Student: The target is the addiction module toxin RelE from Acidobacteriota, possibly just one domain of it. The binder is an antibody Fv, a heavy-chain and a light-chain variable domain.
Target: MEIVWSPLARARLREIRAYIALDDPEAAERLATRLVAMVEALRLHPYLGRAGTEPGVRELVIGGTPYIVLYRVRGKRVTILTLQHGAQRKEP
Starting design: VH: QVQLVQSGAEVKKPGASVKVSCKASGYTLTKYAIHWVRQAPGQGLEWIGEFYRKFDKINYNEKFKSKATMTVDTSTNTAYMELSSLRSEDTAVYYCASPGPSSDSPAFSYWGQGTLVTVSS VL: DIQMTQSPSSLSASVGDRVTITCSASSSEGAVYWYQQKPGKAPKLLIYDDDTLQSGVPSRFSGSGSGTDYTFTISSLQPEDIATYYCQQLYSDSYTFGQGTKVEIK

A model of the two together, with the target as the first chain:
Amino acid sequence: MEIVWSPLARARLREIRAYIALDDPEAAERLATRLVAMVEALRLHPYLGRAGTEPGVRELVIGGTPYIVLYRVRGKRVTILTLQHGAQRKEP
Amino acid sequence: QVQLVQSGAEVKKPGASVKVSCKASGYTLTKYAIHWVRQAPGQGLEWIGEFYRKFDKINYNEKFKSKATMTVDTSTNTAYMELSSLRSEDTAVYYCASPGPSSDSPAFSYWGQGTLVTVSS
Amino acid sequence: DIQMTQSPSSLSASVGDRVTITCSASSSEGAVYWYQQKPGKAPKLLIYDDDTLQSGVPSRFSGSGSGTDYTFTISSLQPEDIATYYCQQLYSDSYTFGQGTKVEIK
């Protein structure tokens, strides 16, 4: 499977890392490493995340953190759409 | 070196159960998924299900959900599949299969040698 | 659910011939894999993610396609290529095999 990071997802990851690194640079790197490792697991297990609220969008909860990876599977491609903080999740 | 070694052939009567084993070496079933596939005589391949301990994922093909039970013993690094209430149409070769640890695809790079289960009266 | 329709069900060709097998999914855009199975043996992965050749597989084997229609090709059939070939798709966490294509030498 091919992992493709959207521009929005890349920007969100940079924002999250920078925000945490203001107080704790090592925690920022541990989070980034864990998140990237879980995203890489989608190469073997593209349906690891749960079905999201929007059709075709899946949610991968990053255990031990409030962060959720939103992604889509089409053919051989997994597209990382965005990253959300659980408290910032969109509500109807 | 990744290997999947399965238990030997079984002959069973209708209504019995059978438990097929698949011992993994070269990688751990605590970290990586294992799949089961069957092939009836002269027929094609059918996916039975996936067991993935790391994420507590046990995923069955709906056709086999009431027939098959997949488990893993992490202390012996061995996967098991139990078939219940056997009927003559359950006669098949049963394979375990896996993408393995170095794969970057869900495709089944590694296969056990197969276990023939024969159900006859 | 997902059905994979493989065509032809069998074929007979001469050594050196180009062999083409098609696989059609009934409803979806899942990744496609191709396996070779020789009599009495477990299947062997040849091609994954539609068109990527597995390590150690001869270059005469290739895959192509997108959407619902996929093609597997042996550019120059060899005697050791006598086997049954299967496509497989992963879609919506379900793994589905085609019914197989038996390839024989004339």
What does the binder face?

Tutor: RelE-type toxins are the toxin half of bacterial toxin–antitoxin pairs. The site combines M38, R43 and L44 from a helix, R58, V73 and R74 from strands, and M1, H45, P46, Y47, L48, G75 and K76 from loops. So it offers greasy and aromatic surface alongside several positive charges. Heavy-chain loops cover M1 and the 44–48 stretch; light-chain loops cover Y47, G75, K76 and M1. Residues are numbered sequentially along each chain. All structures and binding changes here are a model's predictions, not observations.

Student: Start with heavy-chain D104 in CDR-H3, whose backbone H-bonds with the backbone of target M1. Is binding lost with D104K?

Tutor: No, the model predicts a gain, so D104K joins the working design. The backbone bond to M1 survives. Elsewhere, heavy-chain Y32 now packs against L44, while heavy-chain E50 loses its H-bond to H45. Charge doesn't explain the gain, since nearby R43 is also positive; lysine's longer chain may simply offer more contact.

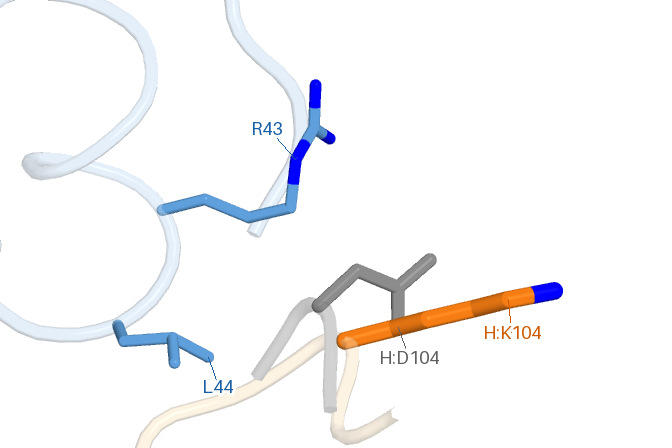
Heavy-chain D104K beside target R43 and L44, with the old side chain in gray, the new one in orange and the target's residues in blue. Each close-up shows one of several predicted models, with close polar atoms joined by dashes; some don't hold up in repeat predictions, and the text doesn't count them.

Student: Next door, heavy-chain S105 lies lightly against M1, R43 and L44. What verdict would you give S105K for binding the target?

Tutor: Unfavourable; predicted binding drops sharply, and the working design keeps S105. The model can't place this mutant reliably on the target, so its new contacts are unknown. A likely reason is that lysine brings bulk and a positive charge to a spot that held a small serine near R43.

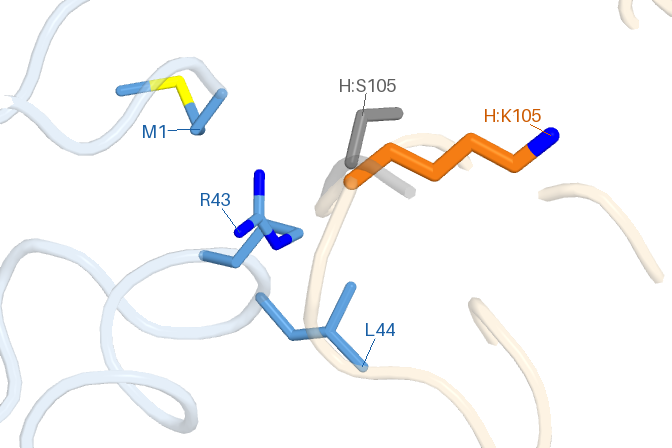
Heavy-chain S105K, laid onto the earlier design's pose, near target M1, R43 and L44.

Student: Now a double mutant: heavy-chain F55V in CDR-H2 and light-chain A31K in CDR-L1. Is it worth synthesizing if my goal is tighter binding?

Tutor: No, it is predicted to bind far worse, so neither swap is kept. F55 packs on M38 and L48, and A31 on K76; with both changed, no dependable interface is modelled. Valine is smaller than phenylalanine, and lysine would put like charge beside K76. Either could hurt, and the pair can't say which does.

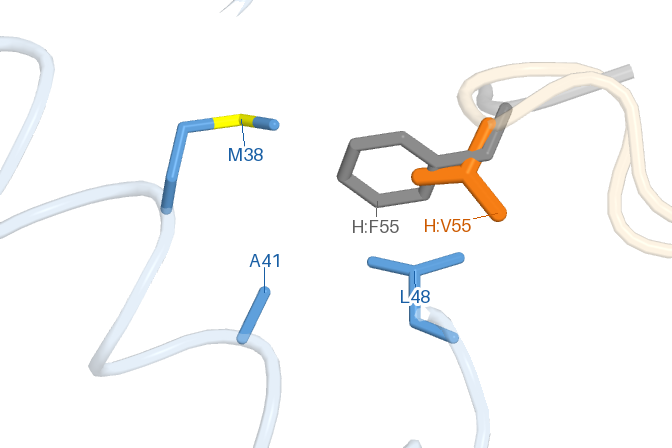
Heavy-chain F55V, laid onto the earlier design's pose, near target M38, A41 and L48.

Student: Light-chain D49 in CDR-L2 uses its side chain to H-bond the backbone of M1, and it also packs on K76. True or false: with D49N, the binder no longer binds the target as well as the working design.

Tutor: True; it is predicted to bind much less well, and D49 stays. Asparagine is nearly the same size and still polar, but it lacks the negative charge. That charge probably matters beside K76, though the mutant's own contacts can't be read with confidence.

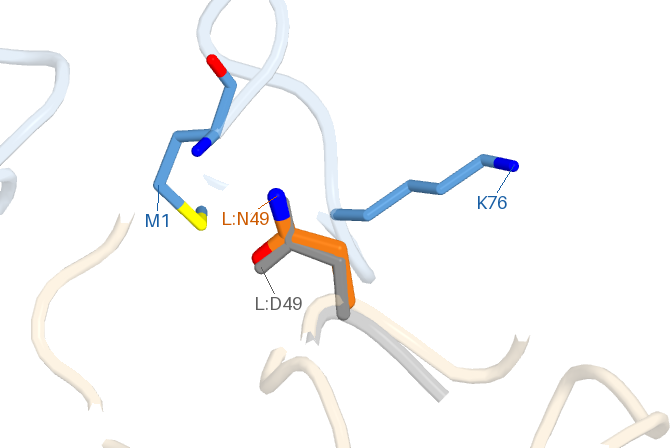
Light-chain D49N near target M1 and K76.

Student: Another pair: heavy-chain Y52Q in CDR-H2 and light-chain S92A in CDR-L3. Would they strengthen how the binder grips the target?

Tutor: No, the modelled grip weakens greatly, and the working design is unchanged. Y52 packs on H45, and S92 H-bonds to Y47 through its own backbone; neither contact can be traced reliably in the mutant. Losing the tyrosine ring is a plausible cause, since alanine still has a backbone that could make the other bond, but the swaps came together.

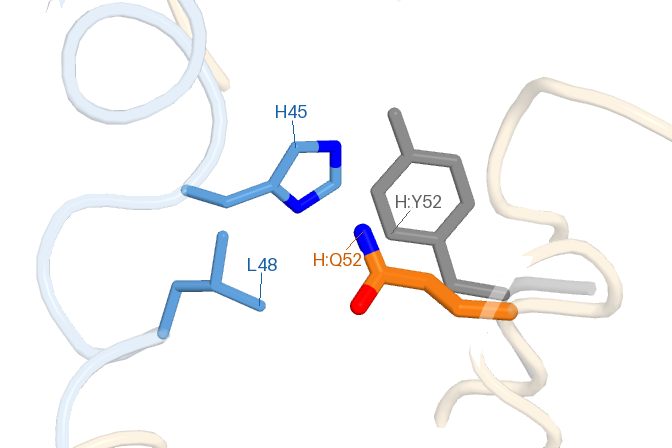
Heavy-chain Y52Q, laid onto the earlier design's pose, near target H45 and L48.

Student: Back to light-chain position 31, where alanine packs on K76. Does A31V strengthen or weaken the complex with the target?

Tutor: It strengthens it, by the model's estimate, and V31 enters the working design. Valine still packs on K76 and now also reaches M1 and G75. The likely reason is size: a slightly larger nonpolar side chain covers more of the surface.

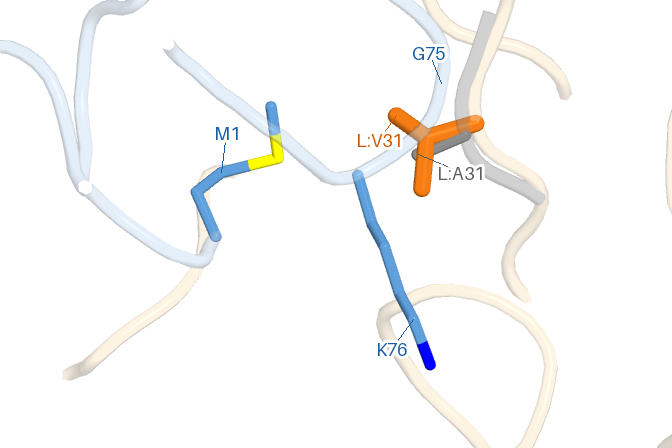
Light-chain A31V near target M1, G75 and K76.

Student: Heavy-chain K104 is part of the working design, with its backbone bonded to M1 and its side chain packed on R43. Is binding lost with K104G?

Tutor: Yes, binding is predicted to decline, so K104 stays. Glycine keeps the backbone bond to M1 but has no side chain to lay against R43. That fits the idea that the length of lysine's chain, rather than its charge, is useful here.

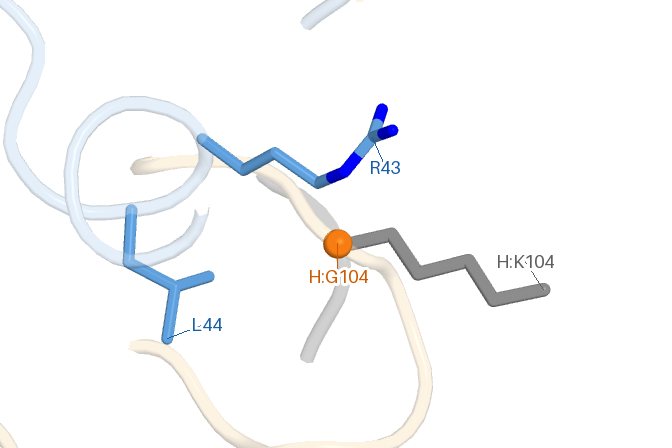
Heavy-chain K104G near target R43 and L44.

Student: Consider heavy-chain K57Y in CDR-H2 with light-chain Y91L in CDR-L3. K57 grazes Y47 and L48, and Y91 grazes Y47. What verdict would you give this mutant?

Tutor: Unfavourable; predicted binding goes down, and both swaps are dropped. Y57 actually packs more fully on Y47 and L48, and L91 still grazes Y47. However, light-chain L90 loses its packing on P46. That loss may outweigh the gain, but the pair doesn't show which swap is responsible.

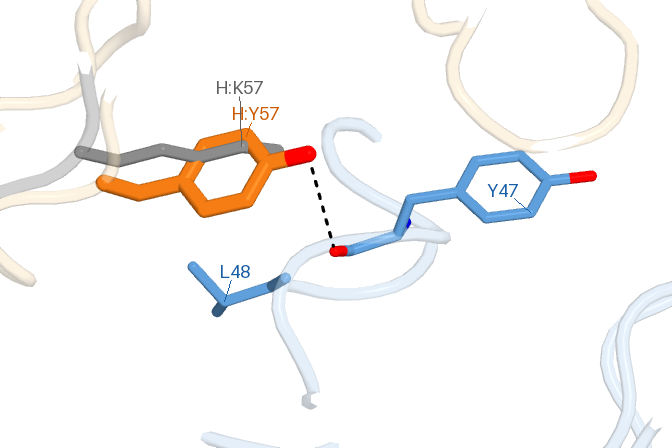
Heavy-chain K57Y near target Y47 and L48.

Student: What about two conservative swaps, heavy-chain S103T in CDR-H3 and light-chain D49E? Is that mutant worth synthesizing for tighter binding?

Tutor: No, it probably binds worse, on the model's ranking, and the working design stands. T103 touches R43 as well as L44, still lightly. E49 keeps the H-bond to M1's backbone and packs on M1 as well as K76. These contacts don't explain the decline. Glutamate's extra length may suit the spot less well, but S103T could also contribute.

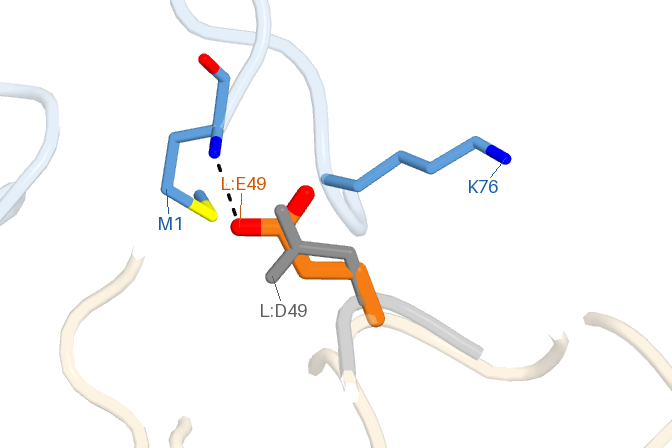
Light-chain D49E near target M1 and K76.

Student: Light-chain E29 in CDR-L1 shares a backbone-to-backbone H-bond with G75. True or false: with E29M, the binder no longer binds as well as the working design.

Tutor: True; it is predicted to bind far less well, and E29 is retained. No trustworthy placement emerges for the mutant. Methionine also has a backbone, so the listed bond alone doesn't account for the drop. One possibility is the lost negative charge, given that R74 and K76 flank G75.

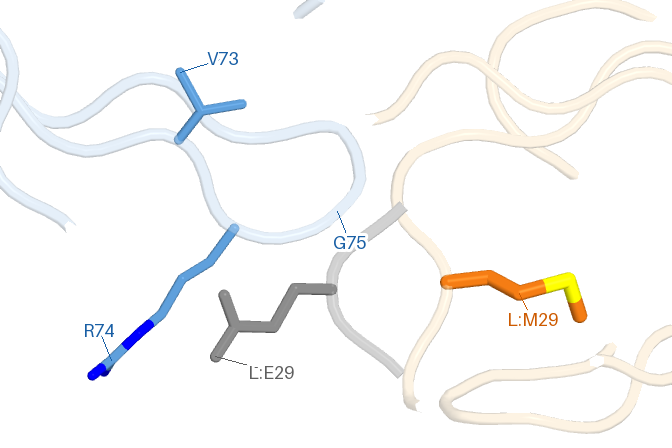
Light-chain E29M, laid onto the earlier design's pose, near target V73, R74 and G75.

Student: In CDR-L2, D51 forms a salt bridge with K76, close to D49. Would light-chain D49P and D51L together strengthen the grip?

Tutor: No, they are predicted to weaken it severely, and both aspartates stay. The pair removes two negative charges near K76, along with the side chain that H-bonds to M1's backbone, and the model finds no convincing interface afterwards. Lost charge is the simplest explanation, though the separate shares are unknown.

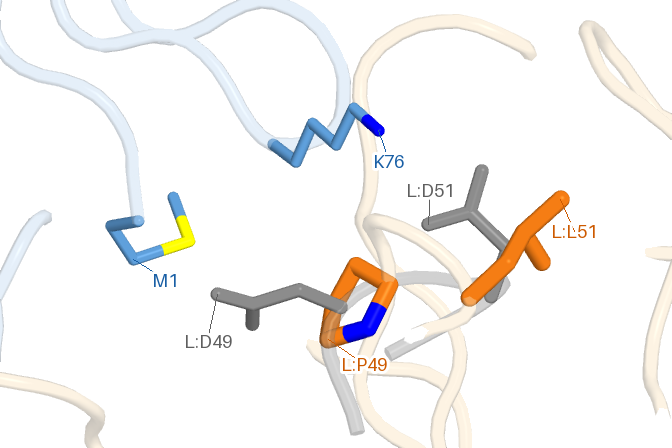
Light-chain D49P and D51L, laid onto the earlier design's pose, near target M1 and K76.

Student: Between them sits light-chain D50, which only brushes K76. Does D50S strengthen or weaken the complex?

Tutor: It weakens it, and the predicted loss is large, so D50 is kept. Serine makes no lasting contact with the target. The drop is bigger than such a light contact would suggest; losing another negative charge near K76 may be part of it.

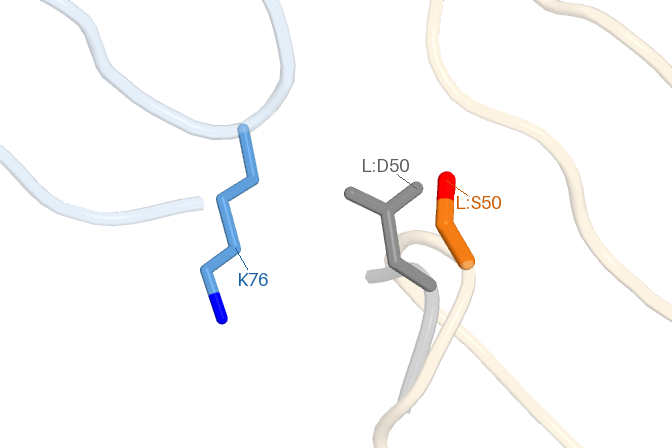
Light-chain D50S near target K76.

Student: In CDR-L3, S92 bonds to Y47 through its backbone and D93 packs on Y47. Is binding lost with light-chain S92D plus D93S?

Tutor: No, it is predicted to be gained, and both swaps are carried forward. D92 keeps the backbone bond to Y47 and adds a salt bridge with R58. S93 touches Y47 and R58 only lightly. The new pairing of opposite charges is the likely benefit, but the swaps weren't tested apart.

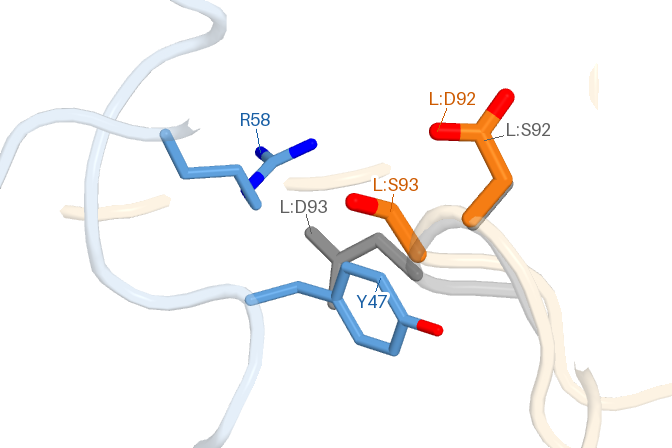
Light-chain S92D and D93S near target Y47 and R58.

Student: Next, heavy-chain Y52L with light-chain V31E. Y52 now packs on H45 and L48, and V31 on G75 and K76. What verdict would you give?

Tutor: Unfavourable; predicted binding falls steeply, and the working design keeps Y52 and V31. The mutant's interface can't be modelled with confidence. Leucine is greasy but lacks tyrosine's ring, while glutamate replaces a nonpolar contact with a charge. Which one does the damage is unresolved.

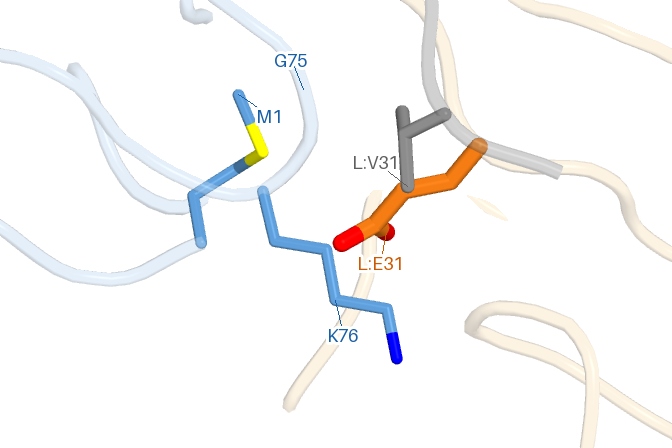
Light-chain V31E near target M1, G75 and K76.

Student: Heavy-chain K57Y was paired before. Is it worth synthesizing alone, now that K57 packs on L48?

Tutor: No, it is predicted to bind worse on its own too, so K57 stays. Y57 still packs on L48 and its side chain H-bonds to the backbone of Y47, while heavy-chain F55 gains packing on A41. But Y52 loses its packing on L48, and that disturbance may cost more than the new contacts return.

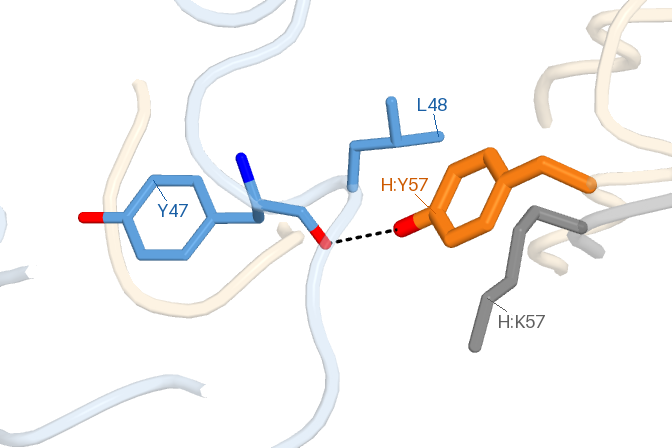
Heavy-chain K57Y near target Y47 and L48.

Student: So which design is best overall?

Tutor: The one carrying heavy-chain D104K and light-chain A31V, S92D and D93S, predicted to bind far better than the start.
Final design: VH: QVQLVQSGAEVKKPGASVKVSCKASGYTLTKYAIHWVRQAPGQGLEWIGEFYRKFDKINYNEKFKSKATMTVDTSTNTAYMELSSLRSEDTAVYYCASPGPSSKSPAFSYWGQGTLVTVSS VL: DIQMTQSPSSLSASVGDRVTITCSASSSEGVVYWYQQKPGKAPKLLIYDDDTLQSGVPSRFSGSGSGTDYTFTISSLQPEDIATYYCQQLYDSSYTFGQGTKVEIK

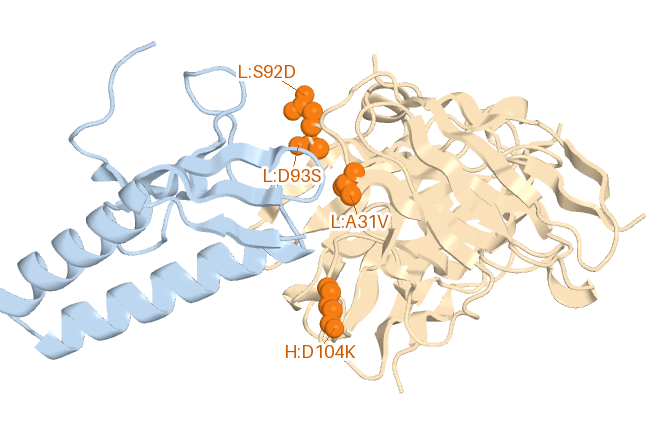
The whole final complex, with the target in pale blue, the binder in pale orange and the side chains that differ from the start as orange spheres.

Student: What does this target want from a binder?

Tutor: The predictions favor negative charge on the light chain facing the target's positive residues. D49 and D50 each look costly to replace, as does E29, though its role is less clear. D51 pairs with K76, but was only tested alongside D49. D92 pairs with R58, a gain shared with D93S.

At light-chain 31, a small nonpolar residue suits, valine over alanine; the charged versions failed only in company with other swaps. On the heavy chain, aromatic Y52 and F55 cover H45, M38 and L48, and the mutants lacking either did badly, always with a second swap. P106 and light-chain L90 add untested nonpolar packing around P46.

Heavy-chain 104 favors a long side chain, 105 a small one, and 57 lysine over tyrosine. The things to avoid are stripping acids near K76, crowding position 105, and judging a swap by its own new contacts while ignoring what its neighbours lose.